The starting design is a 66-residue minibinder modelled against the SseB protein N-terminal domain-containing protein of an Erysipelotrichaceae bacterium.

Target: MKKYTDSMDIRMDAKLDQLLSQRKAPLSEEGMNQVLRDLTMHLTGNTVFACAVYPKEEALSKIDIHAADIEKADVMQGNDNEKYFPVYTDIDHLKKAKPVLKIGEFIYLMDKQDILDFLNSNEKVAAAVANPMEDDLLLYRMQLQNMIQIGRDSQKR

Starting design: MDEDDFAEFLSRFSRYNILLTLLFAALREGDEDIDDAIDRAVRRYRELVEEGDEAEGYLKLRRAPQ

Folding the sequences together gives this model.
Amino acid sequence: MKKYTDSMDIRMDAKLDQLLSQRKAPLSEEGMNQVLRDLTMHLTGNTVFACAVYPKEEALSKIDIHAADIEKADVMQGNDNEKYFPVYTDIDHLKKAKPVLKIGEFIYLMDKQDILDFLNSNEKVAAAVANPMEDDLLLYRMQLQNMIQIGRDSQKR
Amino acid sequence: MDEDDFAEFLSRFSRYNILLTLLFAALREGDEDIDDAIDRAVRRYRELVEEGDEAEGYLKLRRAPQ
Repeated sequence: MKKYTDSMDIRMDAKLDQLLSQRKAPLSEEGMNQVLRDLTMHLTGNTVFACAVYPKEEALSKIDIHAADIEKADVMQGNDNEKYFPVYTDIDHLKKAKPVLKIGEFIYLMDKQDILDFLNSNEKVAAAVANPMEDDLLLYRMQLQNMIQIGRDSQKR
Repeated sequence: MDEDDFAEFLSRFSRYNILLTLLFAALREGDEDIDDAIDRAVRRYRELVEEGDEAEGYLKLRRAPQ
């Protein structure tokens, strides 16, 4: 996963954000099916999420880090008494939620495998949640595994 | 938004999470066309609603492998 800096000219998946917003509107059966088809394409594709984490001190000089290089992250609490790792479809959603990063906290671009590896290294965290308090897309371990495998199978075609 | 509002939000917005769960399980299981997998996922979702799940988005997942 790569560290994000404001000097980077990165375009994240704006269509995924739009699709997540559309799922809340009253839709016809055909409209809902179209949203599900499009969400499948984007979620099983090469989507990355912006994530705020605390890397280990020895990782701060690295261009690319892995989940094992993360010391911790600020998590959210669910009404189920479970903890959730917040991830964001773009930088603007992250900055809206965390306008000021804490000391030692940095933004990284994490793909589905990066998020899965983080969850597997942090067993007390039940799932990731994309755009929490807005869209609330749950990305638990089995769901991430399924999306990764579906995307791999599609590439073999 | 405070933490209690966030917790309540997660419990309310389970519909698409359930549908995506069922859809991706169907796609993993069957090598199906996406439209057939959607039809199966929507059918399974409707069964869960009839098994006592709430219709208004406070739906409980059956214990699927996680």

The binder's first helix lays Tyr16, Leu20 and Phe24 along a largely hydrophobic surface that includes target Leu36, Leu39 and Met147, while its Asn17 hydrogen-bonds to the target backbone. Its second helix forms salt bridges with target Arg37 and Glu29.

Every structure and binding outcome here comes from computation, with nothing measured. Mutations always refer to the binder, and the starting design is the first lead.

## Step 1

Q: How would binding shift with T21R+F24D+V42K?

A: It is predicted to weaken. Lys42 gains a salt bridge to target Glu29, but Arg21 drops the hydrogen bond to target Tyr140. Asp24 gives up Phe24's packing on target Thr40, Leu43, Met147 and Ile150, and binder Arg28 loses contacts too.

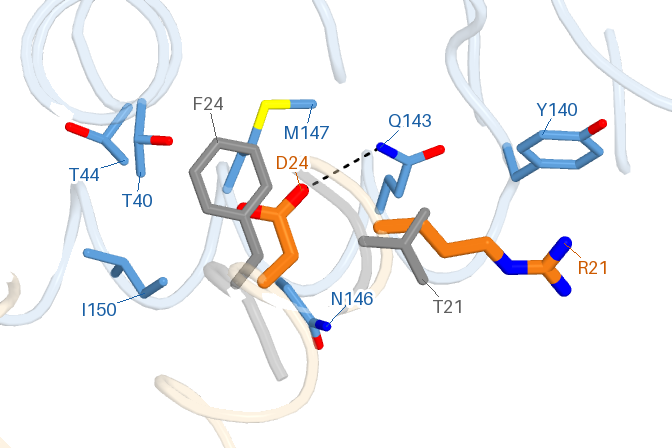
F24D and T21R (old side chains gray, new orange) near target Tyr140, Gln143 and Met147 (blue). Here and below, any dashes link polar atoms that lie close in one sampled model; the text goes by what most predictions agree on, which may be fewer bonds.

## Step 2

Q: Tighter or looser binding after F13V+T21R+V42K?

A: Tighter, by prediction, making this the current lead. Val13 nestles against target Arg23 and Asp136, where Phe13 only grazed the latter. Arg21 rests on target Gln143, and Lys42 reaches target Glu29 and Asn33, which valine could not bond with. The credit is shared.

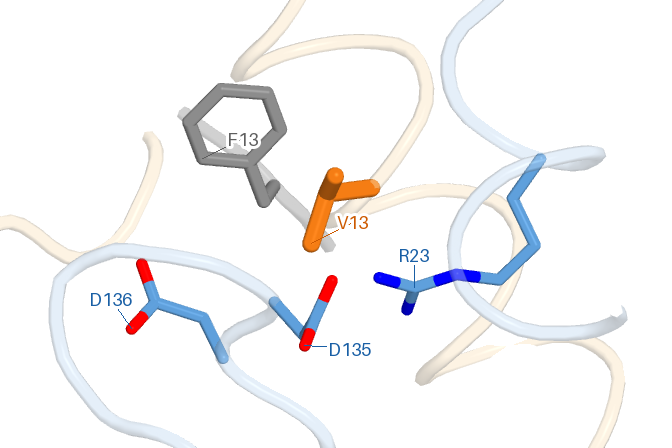
F13V beside target Arg23 and Asp136.

## Step 3

Q: Is R12A+L20T+F24H a downgrade from the current lead?

A: Yes, a large predicted downgrade, with no reliable placement on the target. Arg12 had bonded to the backbone of target Lys24, and Leu20 had covered target Leu36 and Leu39. Smaller or more polar replacements plausibly supply neither contact.

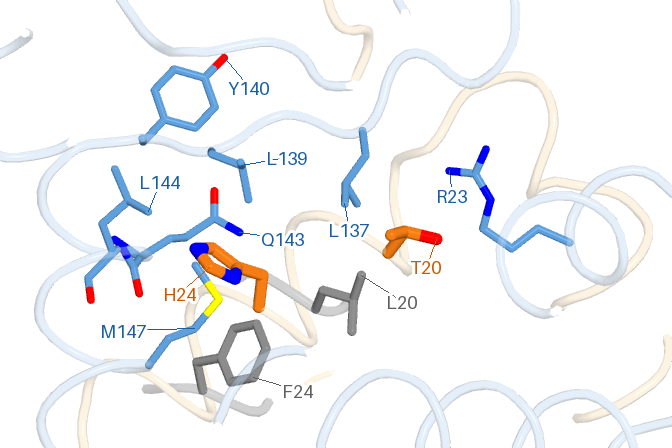
F24H and L20T, overlaid on the earlier pose, near target Leu137, Gln143 and Met147.

## Step 4

Q: What would F9L+L23I+F24D do to binding?

A: It would probably strengthen, and this becomes the current lead. Leu9 keeps the contact with target Lys24, and Ile23 packs against target Leu36 and Thr40, which Leu23 only brushed. Asp24 makes little contact, so Phe24's broad packing appears dispensable in this setting, although F24D was part of the setback in step 1.

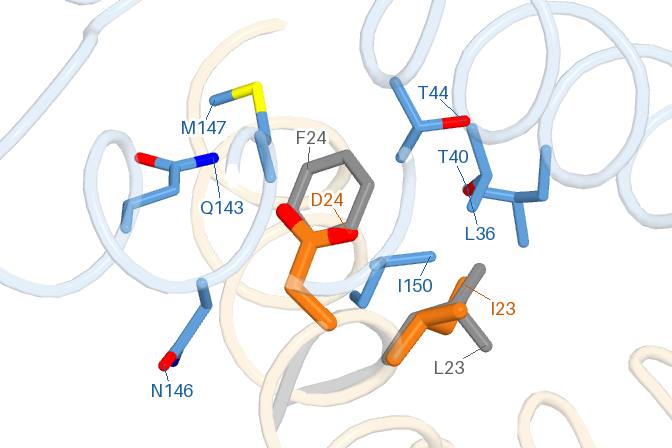
F24D and L23I near target Leu36, Thr40 and Met147.

## Step 5

Q: Tighter or looser after N17D+I23A+L61A?

A: Much looser, the prediction says, and the binder finds no dependable pose. Asn17 had bonded to the backbone of target Asp136 and Leu138, and aspartate lacks its hydrogen-bond donor. The alanines shorten Ile23 and also Leu61, a strand residue that had rested on target Met76, Tyr84, Val129 and Pro132.

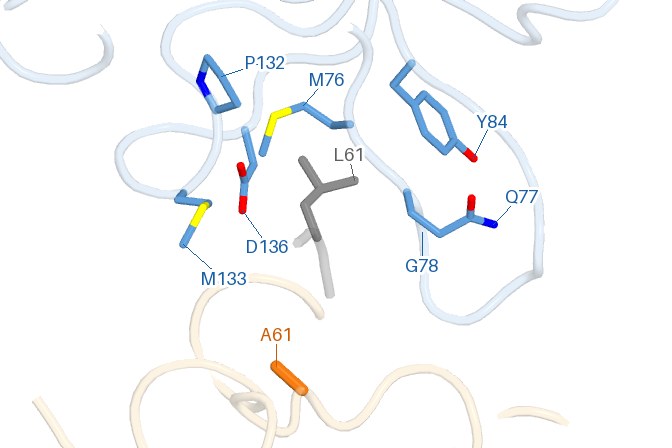
L61A, overlaid on the earlier pose, near target Met76, Tyr84 and Pro132.

## Step 6

Q: Should V13F+R21T+D24F count as a downgrade?

A: Yes, a predicted downgrade. Phe24 recovers its hydrophobic contacts and Thr21 bonds to target Gln143. However, Phe13 moves from target Arg23 and Asp136 to Leu138, and binder Leu9 and Arg12 lose their hold on target Lys24. That loss may outweigh the regained packing.

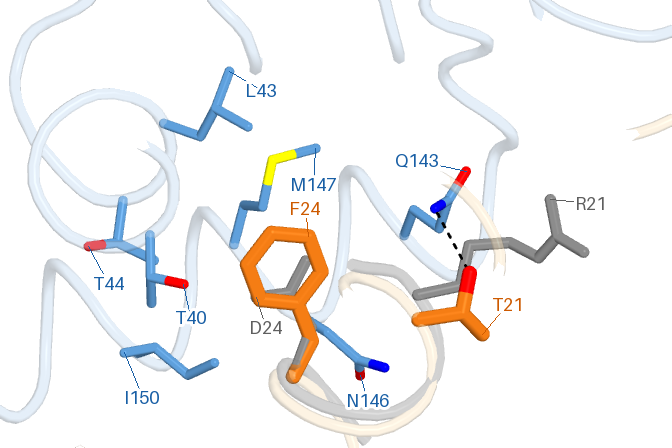
D24F and R21T near target Leu43, Gln143 and Met147.

## Step 7

Q: How would binding respond to N17V+L27S+R28E?

A: It would likely weaken sharply, and no trustworthy pose emerges. Valine cannot make Asn17's side-chain hydrogen bonds, and serine is a poor substitute for Leu27 against target Ile150. Glu28 reverses the charge beside target Asn146. Any of these could contribute.

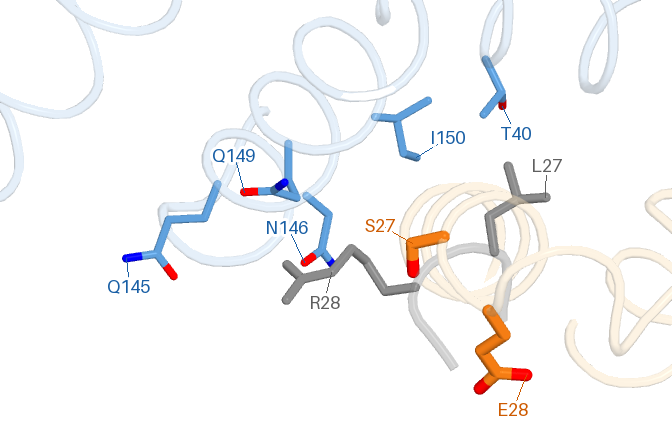
R28E and L27S near target Asn146, Gln149 and Ile150.

## Step 8

Q: Tighter or looser with N17H+Y58F+R63I+A64I?

A: Far looser in the model, with the pose unresolved. Histidine may not match Asn17's bonding geometry, and isoleucine cannot reproduce Arg63's bond to the backbone of target Ala97. Tyr58 and Ala64 had bonded to target Asn79 and Val75 through their backbones, so those substitutions are harder to judge.

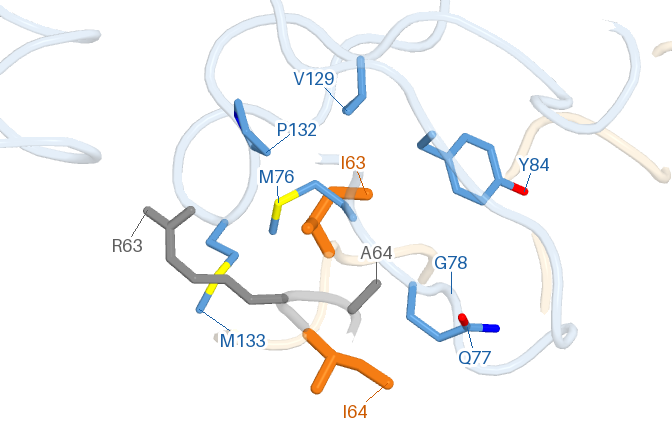
R63I and A64I, overlaid on the earlier pose, near target Met76 and Tyr84.

## Step 9

Q: Would V13F+Y16F+R21T+I23V be a downgrade?

A: Yes, a large one by prediction, and the binder shifts position. Phe16 adds target Leu39 to tyrosine's contacts, but Val23 loses target Leu36 and Thr21 makes little contact. As in step 6, Phe13 turns to target Leu138 and binder Leu9 and Arg12 release target Lys24.

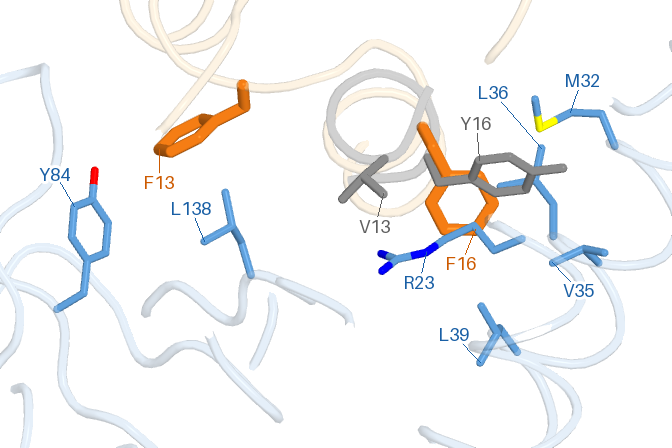
Y16F and V13F near target Arg23, Leu39 and Leu138.

## Step 10

Q: How would binding change under L9F+R28I+I38A?

A: It is expected to weaken greatly, with no credible pose. Ile38 had packed on target Leu36 and Arg37, so alanine may leave a gap. Ile28 cannot keep arginine's bond to target Asn146. Phe9, which touched target Lys24 in an earlier lead, is a less obvious suspect.

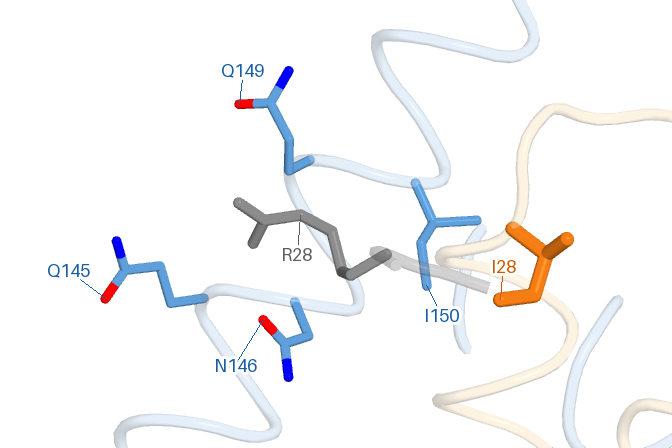
R28I, overlaid on the earlier pose, near target Asn146 and Ile150.

## Step 11

Q: Tighter or looser after V13W+R15F+D24N+Q66N?

A: Much looser, as computed. Trp13 leaves target Asp136 for Lys24, Glu134 and Asp135, and binder Arg12 loses target Ala25. Phe15 gains packing on target Met32, while Asn24 and Asn66 remain marginal. Tryptophan may be too bulky, though the contacts hardly explain so large a drop.

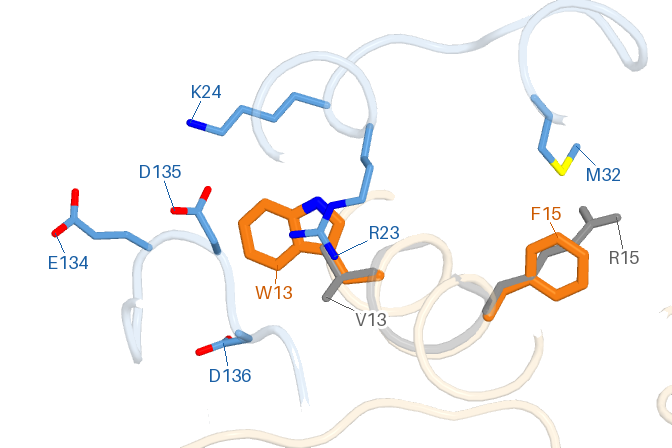
V13W and R15F near target Arg23, Met32 and Asp135.

## Step 12

Q: Is Y16N+I38E+R63W a downgrade?

A: Yes, a severe predicted downgrade, leaving the placement uncertain. Tyr16 had spanned target Arg23, Met32, Val35 and Leu36, which small, polar asparagine probably cannot cover. Glu38 puts charge where isoleucine met target Leu36, and Trp63 replaces the arginine that bonded to target Ala97.

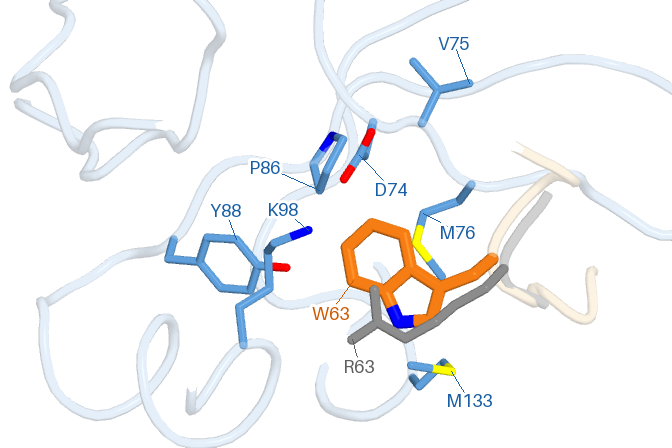
R63W near target Met76, Tyr88 and Lys98.

## Step 13

Q: How would binding shift with D2S+Y16F+R21P?

A: It would probably not shift, so the current lead stays. Position 2 makes no lasting contact either way, and Pro21 still touches target Gln143. Phe16 keeps tyrosine's partners and adds target Leu39, suggesting that the hydroxyl is unnecessary.

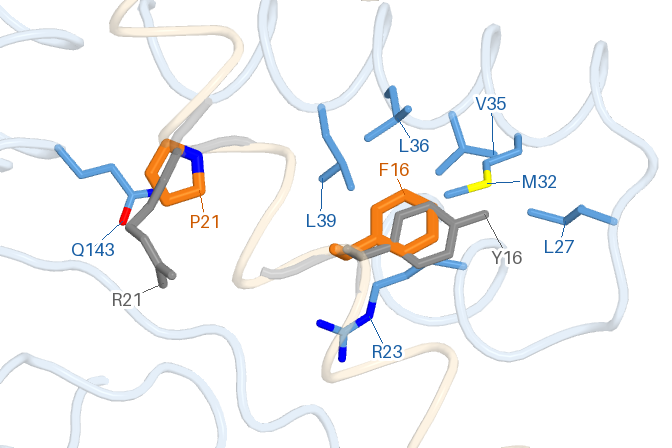
Y16F and R21P near target Leu36, Leu39 and Gln143.

## Step 14

Q: Tighter or looser following L20S+L59V+L61E?

A: Far looser by prediction, without a convincing pose. Serine removes Leu20's cover for target Leu36 and Leu39, and valine shortens Leu59, which reached target Tyr84 and Leu138. Glu61 brings charge to a hydrophobic site, where shedding water is probably costly.

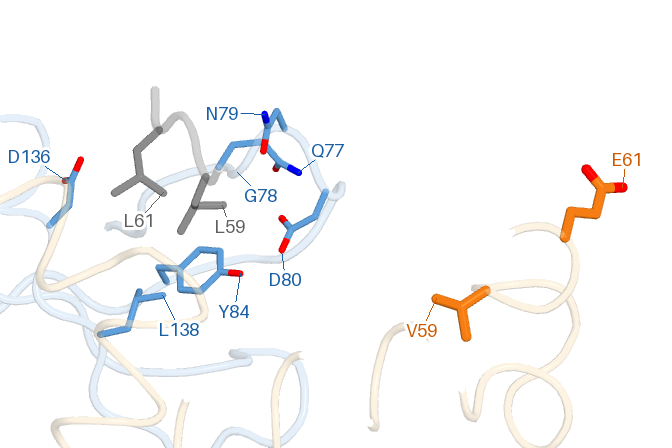
L61E and L59V, overlaid on the earlier pose, near target Tyr84 and Leu138.

## Step 15

Q: Does R12W+Y16M+R28T rank as a downgrade?

A: Yes, a predicted downgrade. Met16 keeps tyrosine's partners, and Thr28 still bonds to target Asn146 but loses Gln149 and Ile150. Trp12 leaves the target's Lys24–Pro26 stretch for its Arg23, Leu27 and Met32, while binder Val13 loses target Arg23. This rearrangement may be the cost.

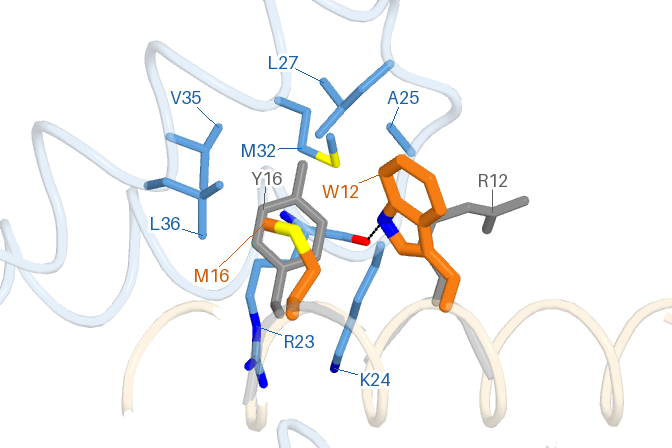
R12W and Y16M near target Arg23, Lys24 and Met32.

## Step 16

Q: What happens to binding with S11R+R28A+D33S+E54G?

A: It would probably strengthen, and this becomes the current lead. Ala28 gives up the hydrogen bond to target Asn146 but still touches it and target Ile150. Binder Asp24 now bonds to target Gln143 and packs on Met147, perhaps because the helix settles closer. The other mutations make no lasting contact but could act indirectly.

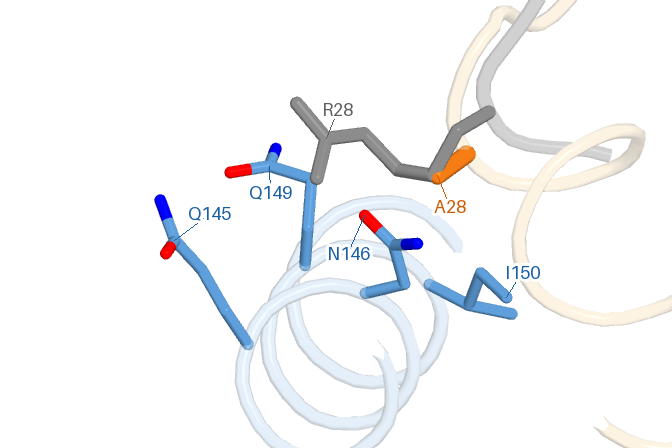
R28A near target Asn146 and Ile150.

## Step 17

Q: Tighter or looser after I34L+R62E+R63M+P65A?

A: Neither, really, in the model, so the current lead stays. Leu34 matches isoleucine's packing on target Arg37, Thr40 and Met41. Glu62 keeps the backbone pairing with target Gln77, and position 65 stays clear. Met63 retains target Met76 without bonding to Ala97, so that bond looks optional.

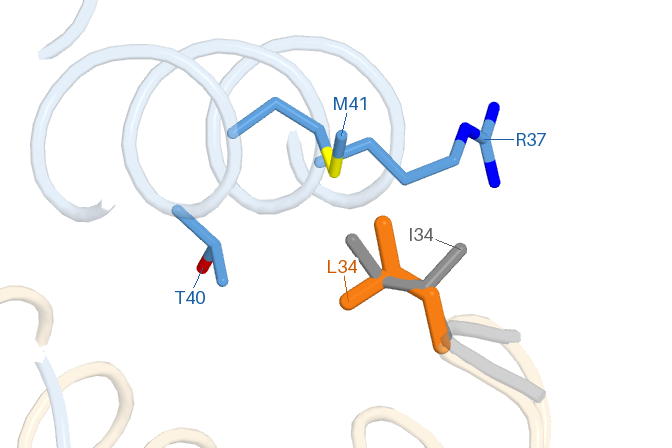
I34L beside target Arg37, Thr40 and Met41.

## Step 18

Q: Would L20F+D24L+I34P+I38A be a downgrade?

A: Yes, a large predicted downgrade. Phe20 reaches more residues, including target Leu43 and Leu137, but leaves Leu36. Leu24 cannot hydrogen-bond to target Gln143. Pro34 and Ala38 lose contact altogether, so the second helix's lost grip is a plausible cause.

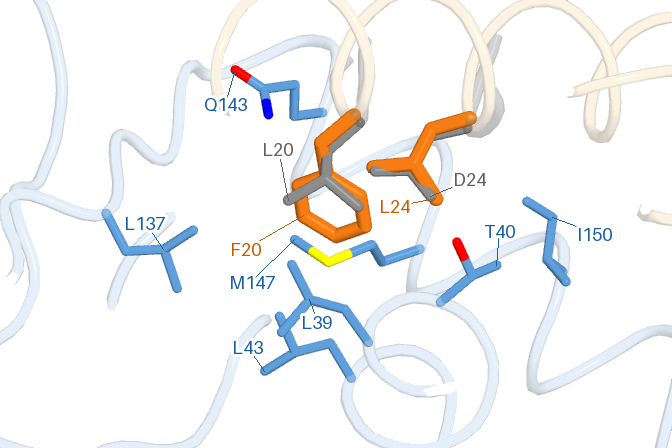
L20F and D24L near target Leu43, Leu137 and Gln143.

## The resulting design

The best design carries the mutations from steps 2, 4 and 16. It is predicted to bind far better than the start, with a confidently modelled interface.

Final design: MDEDDFAELLRRVSRYNILLRLIDAALAEGDESIDDAIDRAKRRYRELVEEGDGAEGYLKLRRAPQ

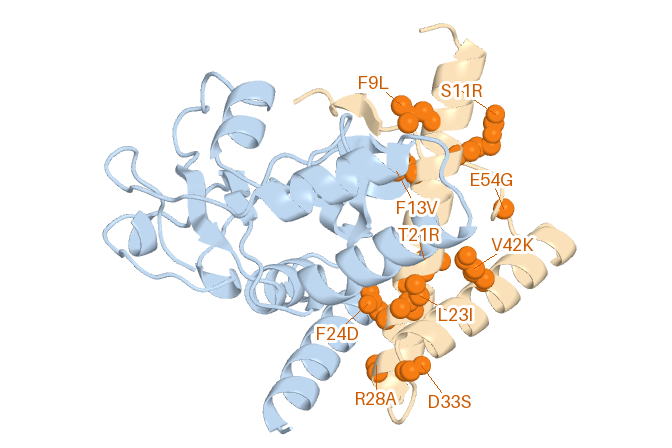
The final complex, with the target pale blue, the binder pale orange and changed side chains as orange spheres.

## What this target wants

Because mutations came in groups, individual preferences are inferences. The predictions favor hydrophobic cover around target Leu36: an aromatic ring at binder position 16, leucine at 20, and isoleucine at 23 and 38. Position 34 accepts isoleucine or leucine. A second patch, around target Tyr84, suits binder Leu59 and Leu61, with backbone pairing to target Gln77 and Asn79 alongside.

The favored polar anchors are binder Asn17 on the backbone of target Asp136 and Leu138, Arg12 on the backbone of target Lys24, and Asp35 and Lys42 opposite target Arg37 and Glu29. Compact side chains do well at binder positions 13 (valine) and 28 (alanine), and aspartate can serve at 24, while 21, 62 and 63 tolerate some change.

The predictions argue against replacing Asn17, placing bulky rings at 12 or 13, and putting small or charged side chains at 20, 38 or 61.